Fitting a minibinder to a methionine-rich helical surface

A lone tryptophan sits among a cluster of methionines on the target, a DUF2059 domain-containing protein from Gilvimarinus. Its broad, rigid ring and their flexible side chains form a largely hydrophobic site, which a 94-residue minibinder meets with its third and fourth helices. All structures and binding effects here are model predictions, and experiments could tell a different story.

Target sequence: MKKLLATAALVLCSGAQAEPVYELMDLIGSKDQLNQMSGQMVNMMVQANPALAPYQDVIGQWSEKYFTWDAMKDDMVVIYKKYFTDAEIEKLIEFYSSPVGKKAIEVMPQLFQEGSQVGMRIAQEHQAELMQMLEDAKAENEAEAAE

Starting binder: SEEAIDRAIELLRRYARESGSKAGKLVADALEKVKETLKEFNRSKDRLEKVRLAIIVQARILPLMYFYGGDPVIGAILETLFREVSKDMSEDLS

Structure prediction before any mutation:
């Protein structure tokens, strides 16, 4: 009984996450984010560069083959370990496994989008003053050049 | 064109120095490599090779936008660069 339970626990630990950075990336949805970016990459390329339209299918096949989570995940591990110690990775896993950590991940896209809208609204509300400040700066630069 | 990428690199290096941002320097260093590919695009006489190089330029900028675009300064610089360089290459290929 105890030996079978210990064996099962070791298998579960070994089979699930040999590298804790993978667990962190699973918790924060890095695979889904990367797959979404890769899935949109061809459309973004062709939209910005219409001359690529005849090659859209070729770019798509190339992207699906090489711009995948499996192709990039180990490079992402190297990047995380560049900035975080193993102990810090474990603390991040603990946080993002918690109810508030999961909620933070769930609402972060909305927070980002709504914060961006606040920034756009503030810019619109104060664009006349920005124009005046730019005009004043231009006049000062011209006066200094004339001196 | 090459002027757009030079400006983006300059802006990123200035941002890195003034803010202490390690990300700004890393992105600027990555754009130096993209600039080499863009120069190769400009020198190429073969249309298919220019298409390949255009794809590589765009494929190297897009991941930078994904990973570093959360920084509003870096994001704005990269979005402007991507749009300008992509447009220039598209006109060249047309």
């Amino acid at each position: 009984m105890k030996k079978l339970l210990a064996t099962a626990a070791l298998v579960l630990c070994s089979g699930a996450q040999a590298e804790p950075v993978y667990e962190l990336m699973d918790l924060i949805g890095s695979k889904d984010q990367l797959n979404q970016m890769s899935g949109q990459m061809v459309n973004m390329m062709v939209q910005a560069n219409p001359a690529l339209a005849p090659y859209q299918d070729v770019i798509g096949q190339w992207s699906e083959k090489y711009f995948t989570w499996d192709a990039m995940k180990d490079d992402m591990v190297v990047i995380y370990k560049k900035y975080f110690t193993d102990a810090e990775i474990e603390k991040l896993i603990e946080f993002y496994s918690s109810p508030v950590g999961k909620k933070a991940i769930e609402v972060m896209p909305q927070l980002f989008q709504e914060g961006s809208q606040v920034g756009m609204r503030i810019a619109q509300e104060h664009q006349a003053e920005l124009m005046q400040m730019l005009e004043d700066a231009k006049a000062e630069n011209e006066a200094e050049a004339a001196e | 064109s090459e002027e757009a990428i030079d400006r983006a690199i300059e802006l990123l290096r200035r941002y890195a120095r003034e803010s202490g941002s390690k990300a700004g320097k890393l992105v600027a260093d990555a754009l130096e490599k993209v600039k080499e590919t863009l120069k190769e695009f400009n020198r190429s006489k073969d249309r298919l090779e220019k298409v390949r190089l255009a794809i590589i330029v765009q494929a190297r900028i897009l991941p930078l936008m994904y990973f570093y675009g959360g920084d509003p300064v870096i994001g704005a610089i990269l979005e402007t660069l991507f749009r300008e360089v992509s447009k220039d290459m598209s006109e060249d290929l047309s």

At the start, binder helix 3 places I56 and A59 against that tryptophan, target W62, while binder Q58 hydrogen-bonds to target N49 and the backbone of M45. Helix 4 lies along target A48, N49 and A51. Each trial edits the current lead, meaning the best design so far, and is compared with it.

Trial 1 makes L62->I and Y66->F in helix 3 and is predicted to improve binding. Binder I62 keeps the leucine's contacts with target M41, M44 and M45 and adds M37. Binder F66 stays on target M37, reaches M44 and hydrogen-bonds through its backbone to Q33, while binder F67 picks up target L34. A branched side chain and a ring without its hydroxyl may suit these methionines, though the two effects cannot be separated. Both edits carry forward.

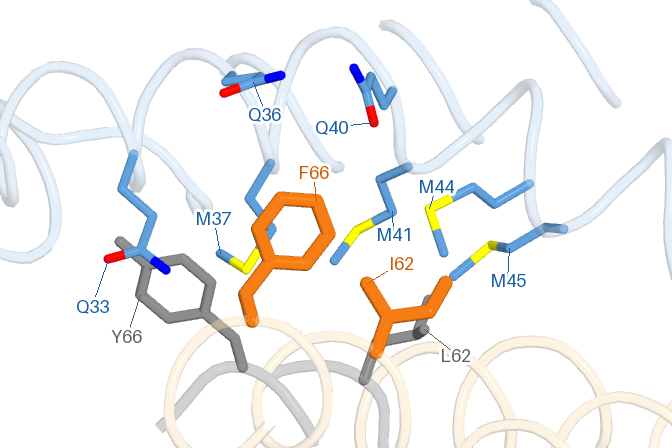
Binder edits L62->I and Y66->F, with old side chains in gray and new ones in orange, beside target residues in blue, including Q33, M37, M41, M44 and M45. Throughout, dashed lines are the polar contacts of just the one model drawn; some don't hold up in repeat predictions, and the text doesn't count them.

Trial 2, K45->E in a loop and E49->D in helix 3, leaves predicted binding about the same. Neither position holds a lasting contact with the target before or after, which probably explains why even a charge reversal is tolerated. The current lead stands.

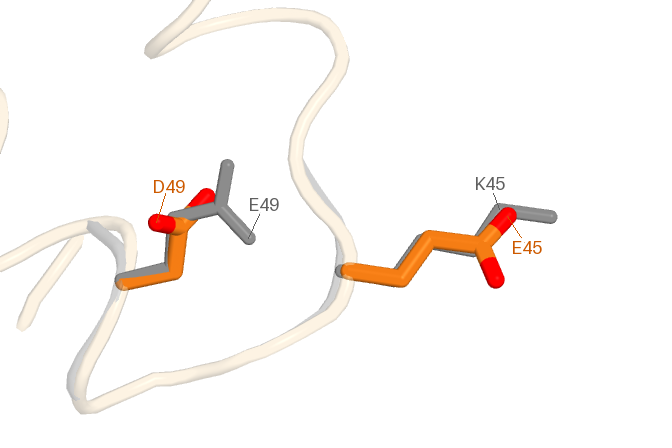
Binder edits K45->E and E49->D, with the old binder overlaid on the new pose and no target residue near enough to draw.

In trial 3, F66->R, F82->I and S90->T are predicted to impair binding severely. In the current lead, binder F66 lies on target M37 and M44, binder F82 on target M44 and A48, and binder S90 hydrogen-bonds to target N49 and the A51 backbone. The variant cannot be placed reliably, so its contacts are unknown. A charge among methionines is one possible cost. The edits are dropped.

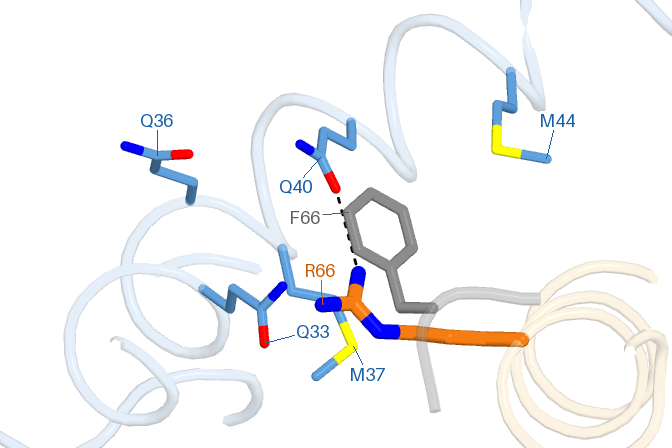
Binder edit F66->R near target Q33, Q36, M37, Q40 and M44.

Trial 4 combines F67->A, P72->L and L93->M, with essentially no change in predicted binding. Binder A67 loses the ring's contact with target L34, and the bond from binder F66 to target Q33 disappears. In helix 4, binder L72 newly reaches target G119, and binder M93 rests on target A51 as the leucine does. Gains and losses may cancel, and nothing is kept.

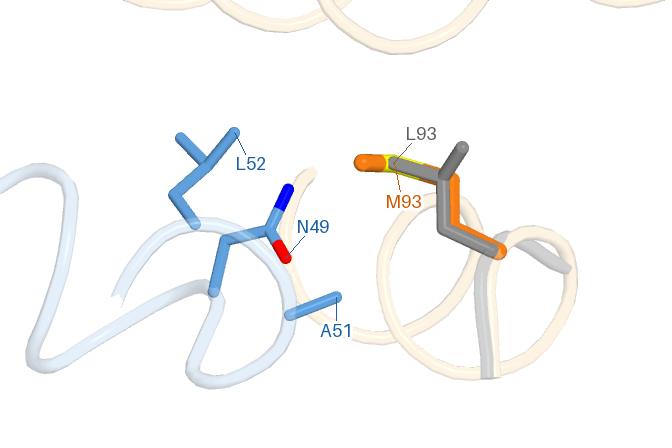
Binder edit L93->M near target N49, A51 and L52, with the old binder overlaid on the new pose.

With G70->S and F82->Y, trial 5 is predicted to leave binding much as it is. Binder loop position 70 has no stable contact either way. Binder Y82 stays on target A48 and trades packing against M44 for hydrogen bonds to the M44 and M45 backbone. Burying a hydroxyl costs its bonds to water, which may offset the gain. The current lead is unchanged.

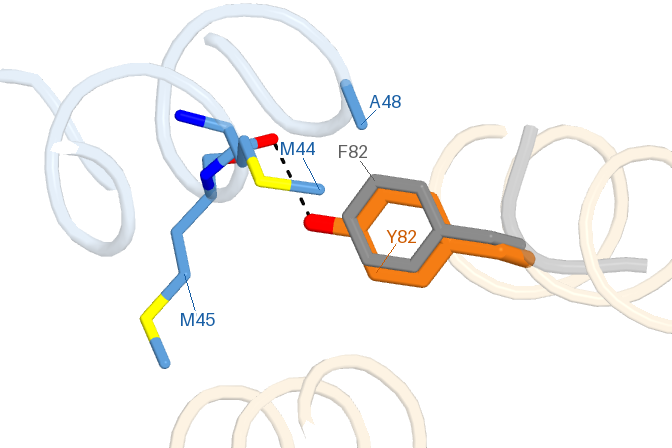
Binder edit F82->Y beside target M44, M45 and A48.

Trial 6 introduces V51->L, P63->M and F82->I, which together are predicted to impair binding. Binder L51 still meets target Y55, and binder position 63 moves from target M37 to F67 and M72. Binder I82, however, loses both target M44 and A48. Binder A59 also leaves target W62, and binder F66 leaves target M44. The missing ring at 82 is a plausible cause, and the set is discarded.

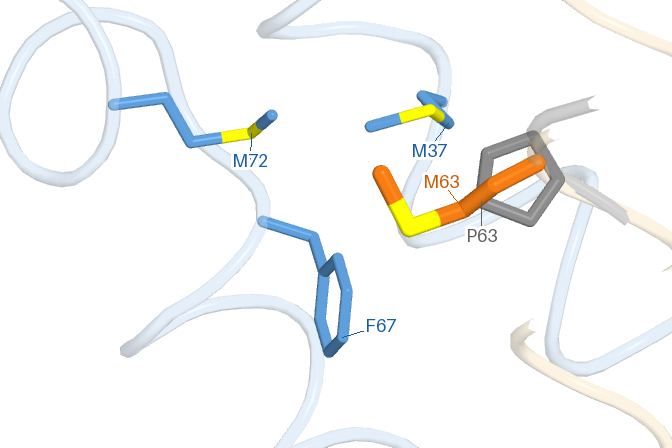
Binder edit P63->M near target M37, F67 and M72, with the old binder overlaid on the new pose.

The edits of trial 7, L48->I, F66->Y and F82->T, are predicted to impair binding. Binder I48 turns a glancing contact with target Y55 into a firm one. Binder Y66 lies against target Q33 and M37 and bonds to the Q33 backbone, but gives up M44. Binder T82 holds no contact, so target M44 loses two aromatic partners, which may outweigh the gains. None is retained.

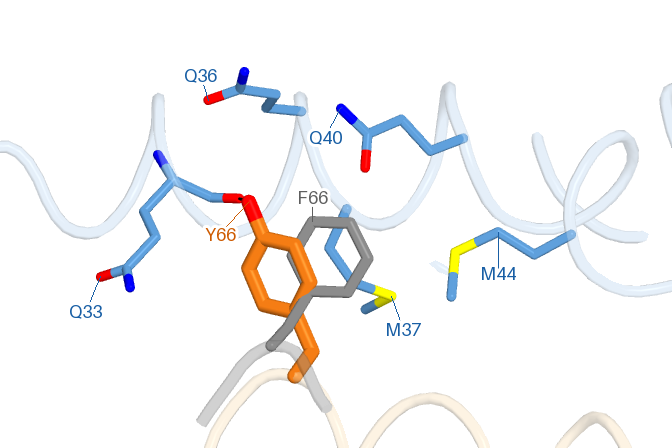
Binder edit F66->Y beside target Q33, Q36, M37, Q40 and M44.

Trial 8 brings D29->N, E49->D and P63->I and is predicted to improve binding. Binder positions 29 and 49 remain outside the interface. Binder I63 keeps the proline's contact with target M37 and adds target F67, and it restores the backbone NH that proline denies a helix. These gains may outweigh binder F66 letting go of target Q33 and M44, and binder S90 losing its bond to target A51, although no variant tests I63 alone. All three edits enter the current lead.

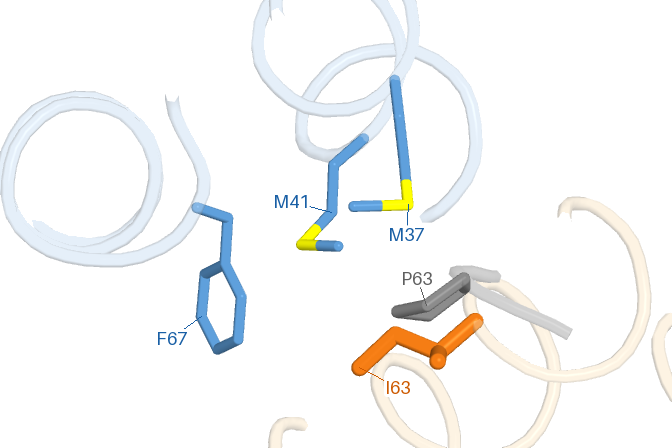
Binder edit P63->I beside target M37, M41 and F67.

In trial 9, I62->M, F82->Y and S86->N are predicted to impair binding greatly. Binder M62 keeps the same three target methionines, and binder N86 stays on target A48. Binder Y82 again swaps packing on target M44 for a bond to its backbone. Elsewhere, binder Q58 loses its hydrogen bond to target N49. That may contribute, but the contacts do not fully explain so large a decline. The edits are set aside.

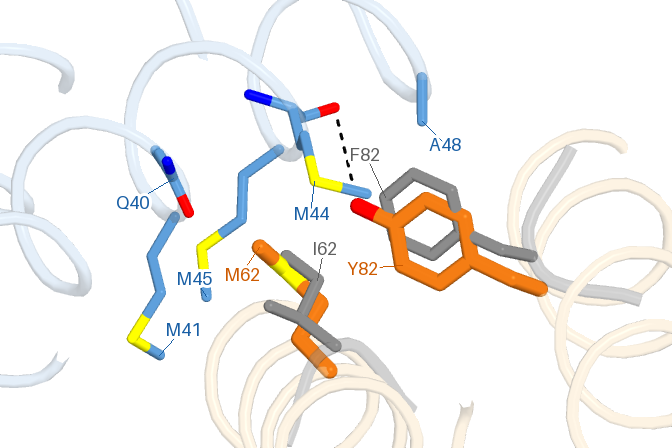
Binder edits I62->M and F82->Y near target M41, M44, M45 and A48.

Trial 10 pairs I55->V with F66->P and is predicted to impair binding sharply. Binder V55 retains target M45, L52, I59 and W62, while binder P66 keeps target M37 and adds Q33. The contacts thus reveal little. Both side chains are smaller, and proline may distort helix 3. Neither edit is kept.

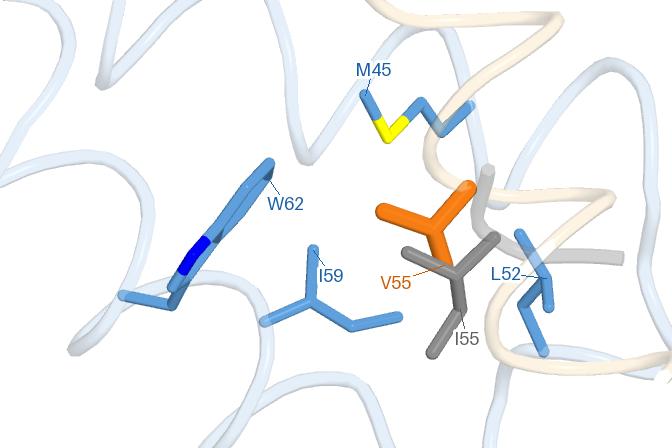
Binder edit I55->V among target M45, L52, I59 and W62.

For trial 11, Y15->R, A54->S and F82->Y, predicted binding is about level. Binder position 15 stays off the interface, and position 54 only grazes target N49 and, as serine, L52. Binder Y82 keeps its packing on target M44 and A48 and bonds to the M44 and M45 backbone. As in trial 5, tyrosine seems tolerated without offering an advantage. The current lead remains.

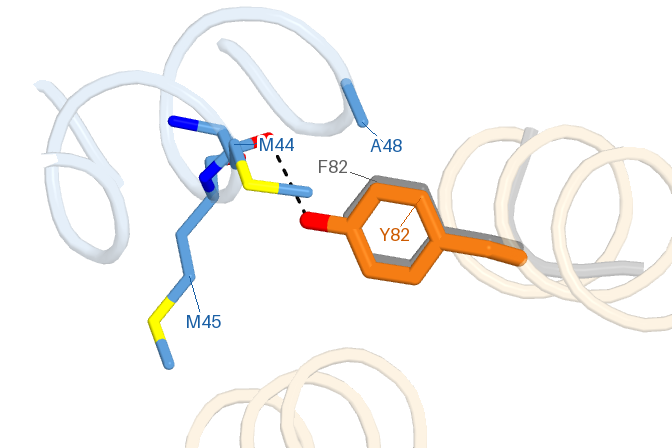
Binder edit F82->Y with target M44, M45 and A48.

Trial 12 makes F66->V and F82->I and is predicted to impair binding heavily. Binder V66 still touches target M37 and gains packing and a backbone hydrogen bond with Q33, but binder I82 loses target M44 and A48. Short, branched side chains probably cannot cover the surface that the rings span. Both edits are rejected.

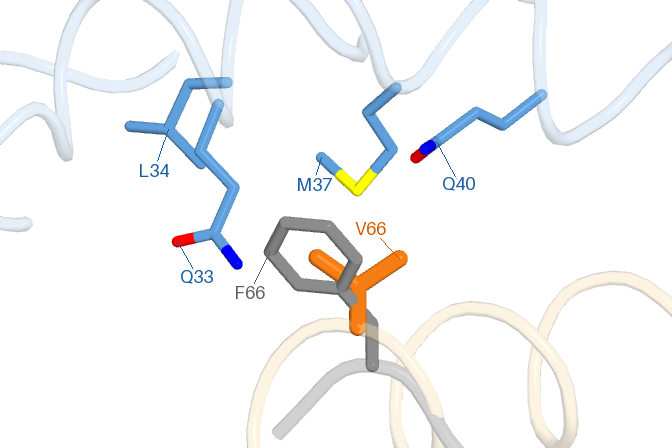
Binder edit F66->V near target Q33, L34, M37 and Q40.

In trial 13, Q58->V and S86->H are predicted to impair binding severely. No dependable model of this complex emerges, so any explanation is tentative. Valine's side chain cannot make the hydrogen bonds that binder Q58 offers target M45 and N49, and histidine may be too bulky where binder S86 meets target A48. The current lead stands.

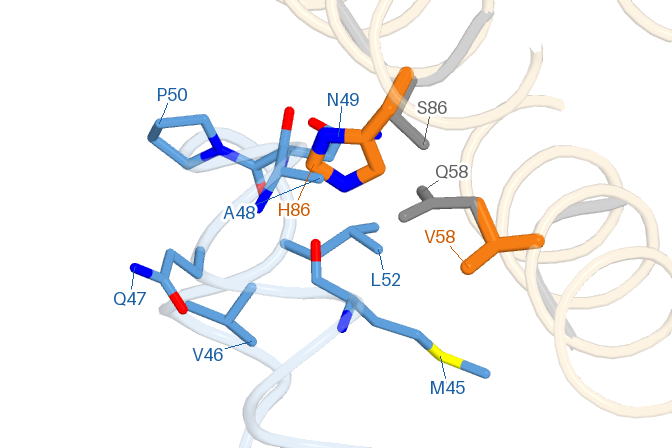
Binder edits Q58->V and S86->H near target M45, A48 and N49, with the variant overlaid on the earlier design's pose.

Trial 14, with A59->Y, F82->K and S90->L, is predicted to impair binding by a wide margin. Binder Y59 reaches beyond target W62 to M41, M45 and F67, but binder I55 loses target W62 and binder Q58 stops packing against target M45, which suggests crowding. Binder K82 loses the ring's contacts, and binder L90 exchanges a hydrogen bond to target N49 for packing along N49, P50 and A51. The edits are dropped.

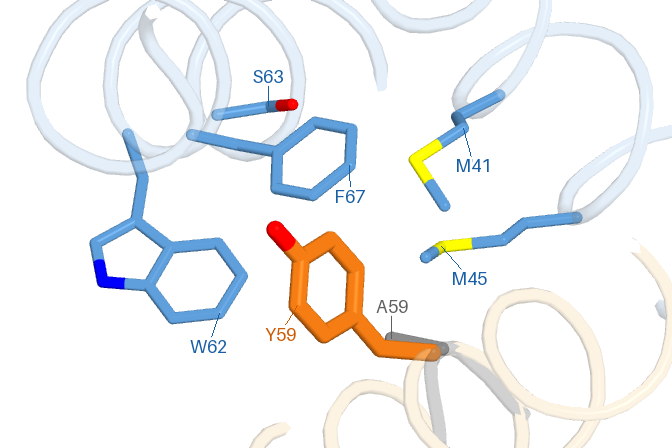
Binder edit A59->Y near target M41, M45, W62 and F67, with the old binder overlaid on the new pose.

Trial 15 makes V27->A in helix 2 and G69->A in a loop, and is predicted to improve binding. Neither position has a stable target contact before or after, yet binder F66 regains its backbone hydrogen bond to target Q33 and meets Q36. The effect appears indirect, perhaps because alanine stiffens the loop after helix 3, though either edit could be responsible. Both are kept.

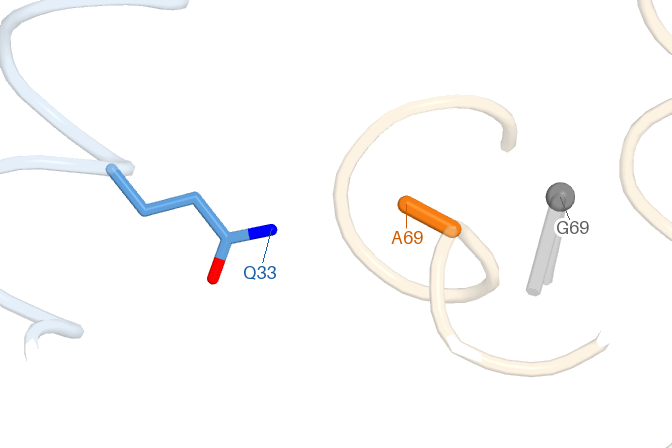
Binder edit G69->A with target Q33.

The best design overall comes from trial 15 and carries V27->A, D29->N, E49->D, L62->I, P63->I, Y66->F and G69->A. Together these are predicted to improve binding greatly over the start, and the interface is modelled with confidence.

Final binder: SEEAIDRAIELLRRYARESGSKAGKLAANALEKVKETLKEFNRSKDRLDKVRLAIIVQARIIILMFFYAGDPVIGAILETLFREVSKDMSEDLS

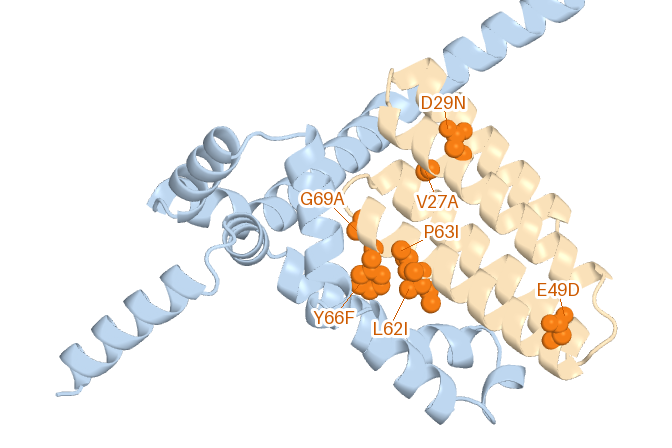
The whole final complex, with the target in pale blue, the binder in pale orange and side chains that differ from the start as orange spheres.

Against this target, the predictions favor a hydrophobic face on binder helix 3: isoleucines at 62 and 63 against the methionines, and phenylalanine at 66 over target M37 and M44. Around target W62, they favor keeping binder I55, I56 and a small A59. They also favor binder Q58 and S90 as hydrogen-bond partners for target N49, a small binder S86 against target A48, and an aromatic ring at binder position 82 over target M44 and A48.

Because the edits come in groups, the cautions are inferences. The predictions weigh against non-aromatic residues at binder position 82, against arginine, proline or valine at 66, against added bulk at 59 or 86, and against nonpolar replacements at 58 or 90.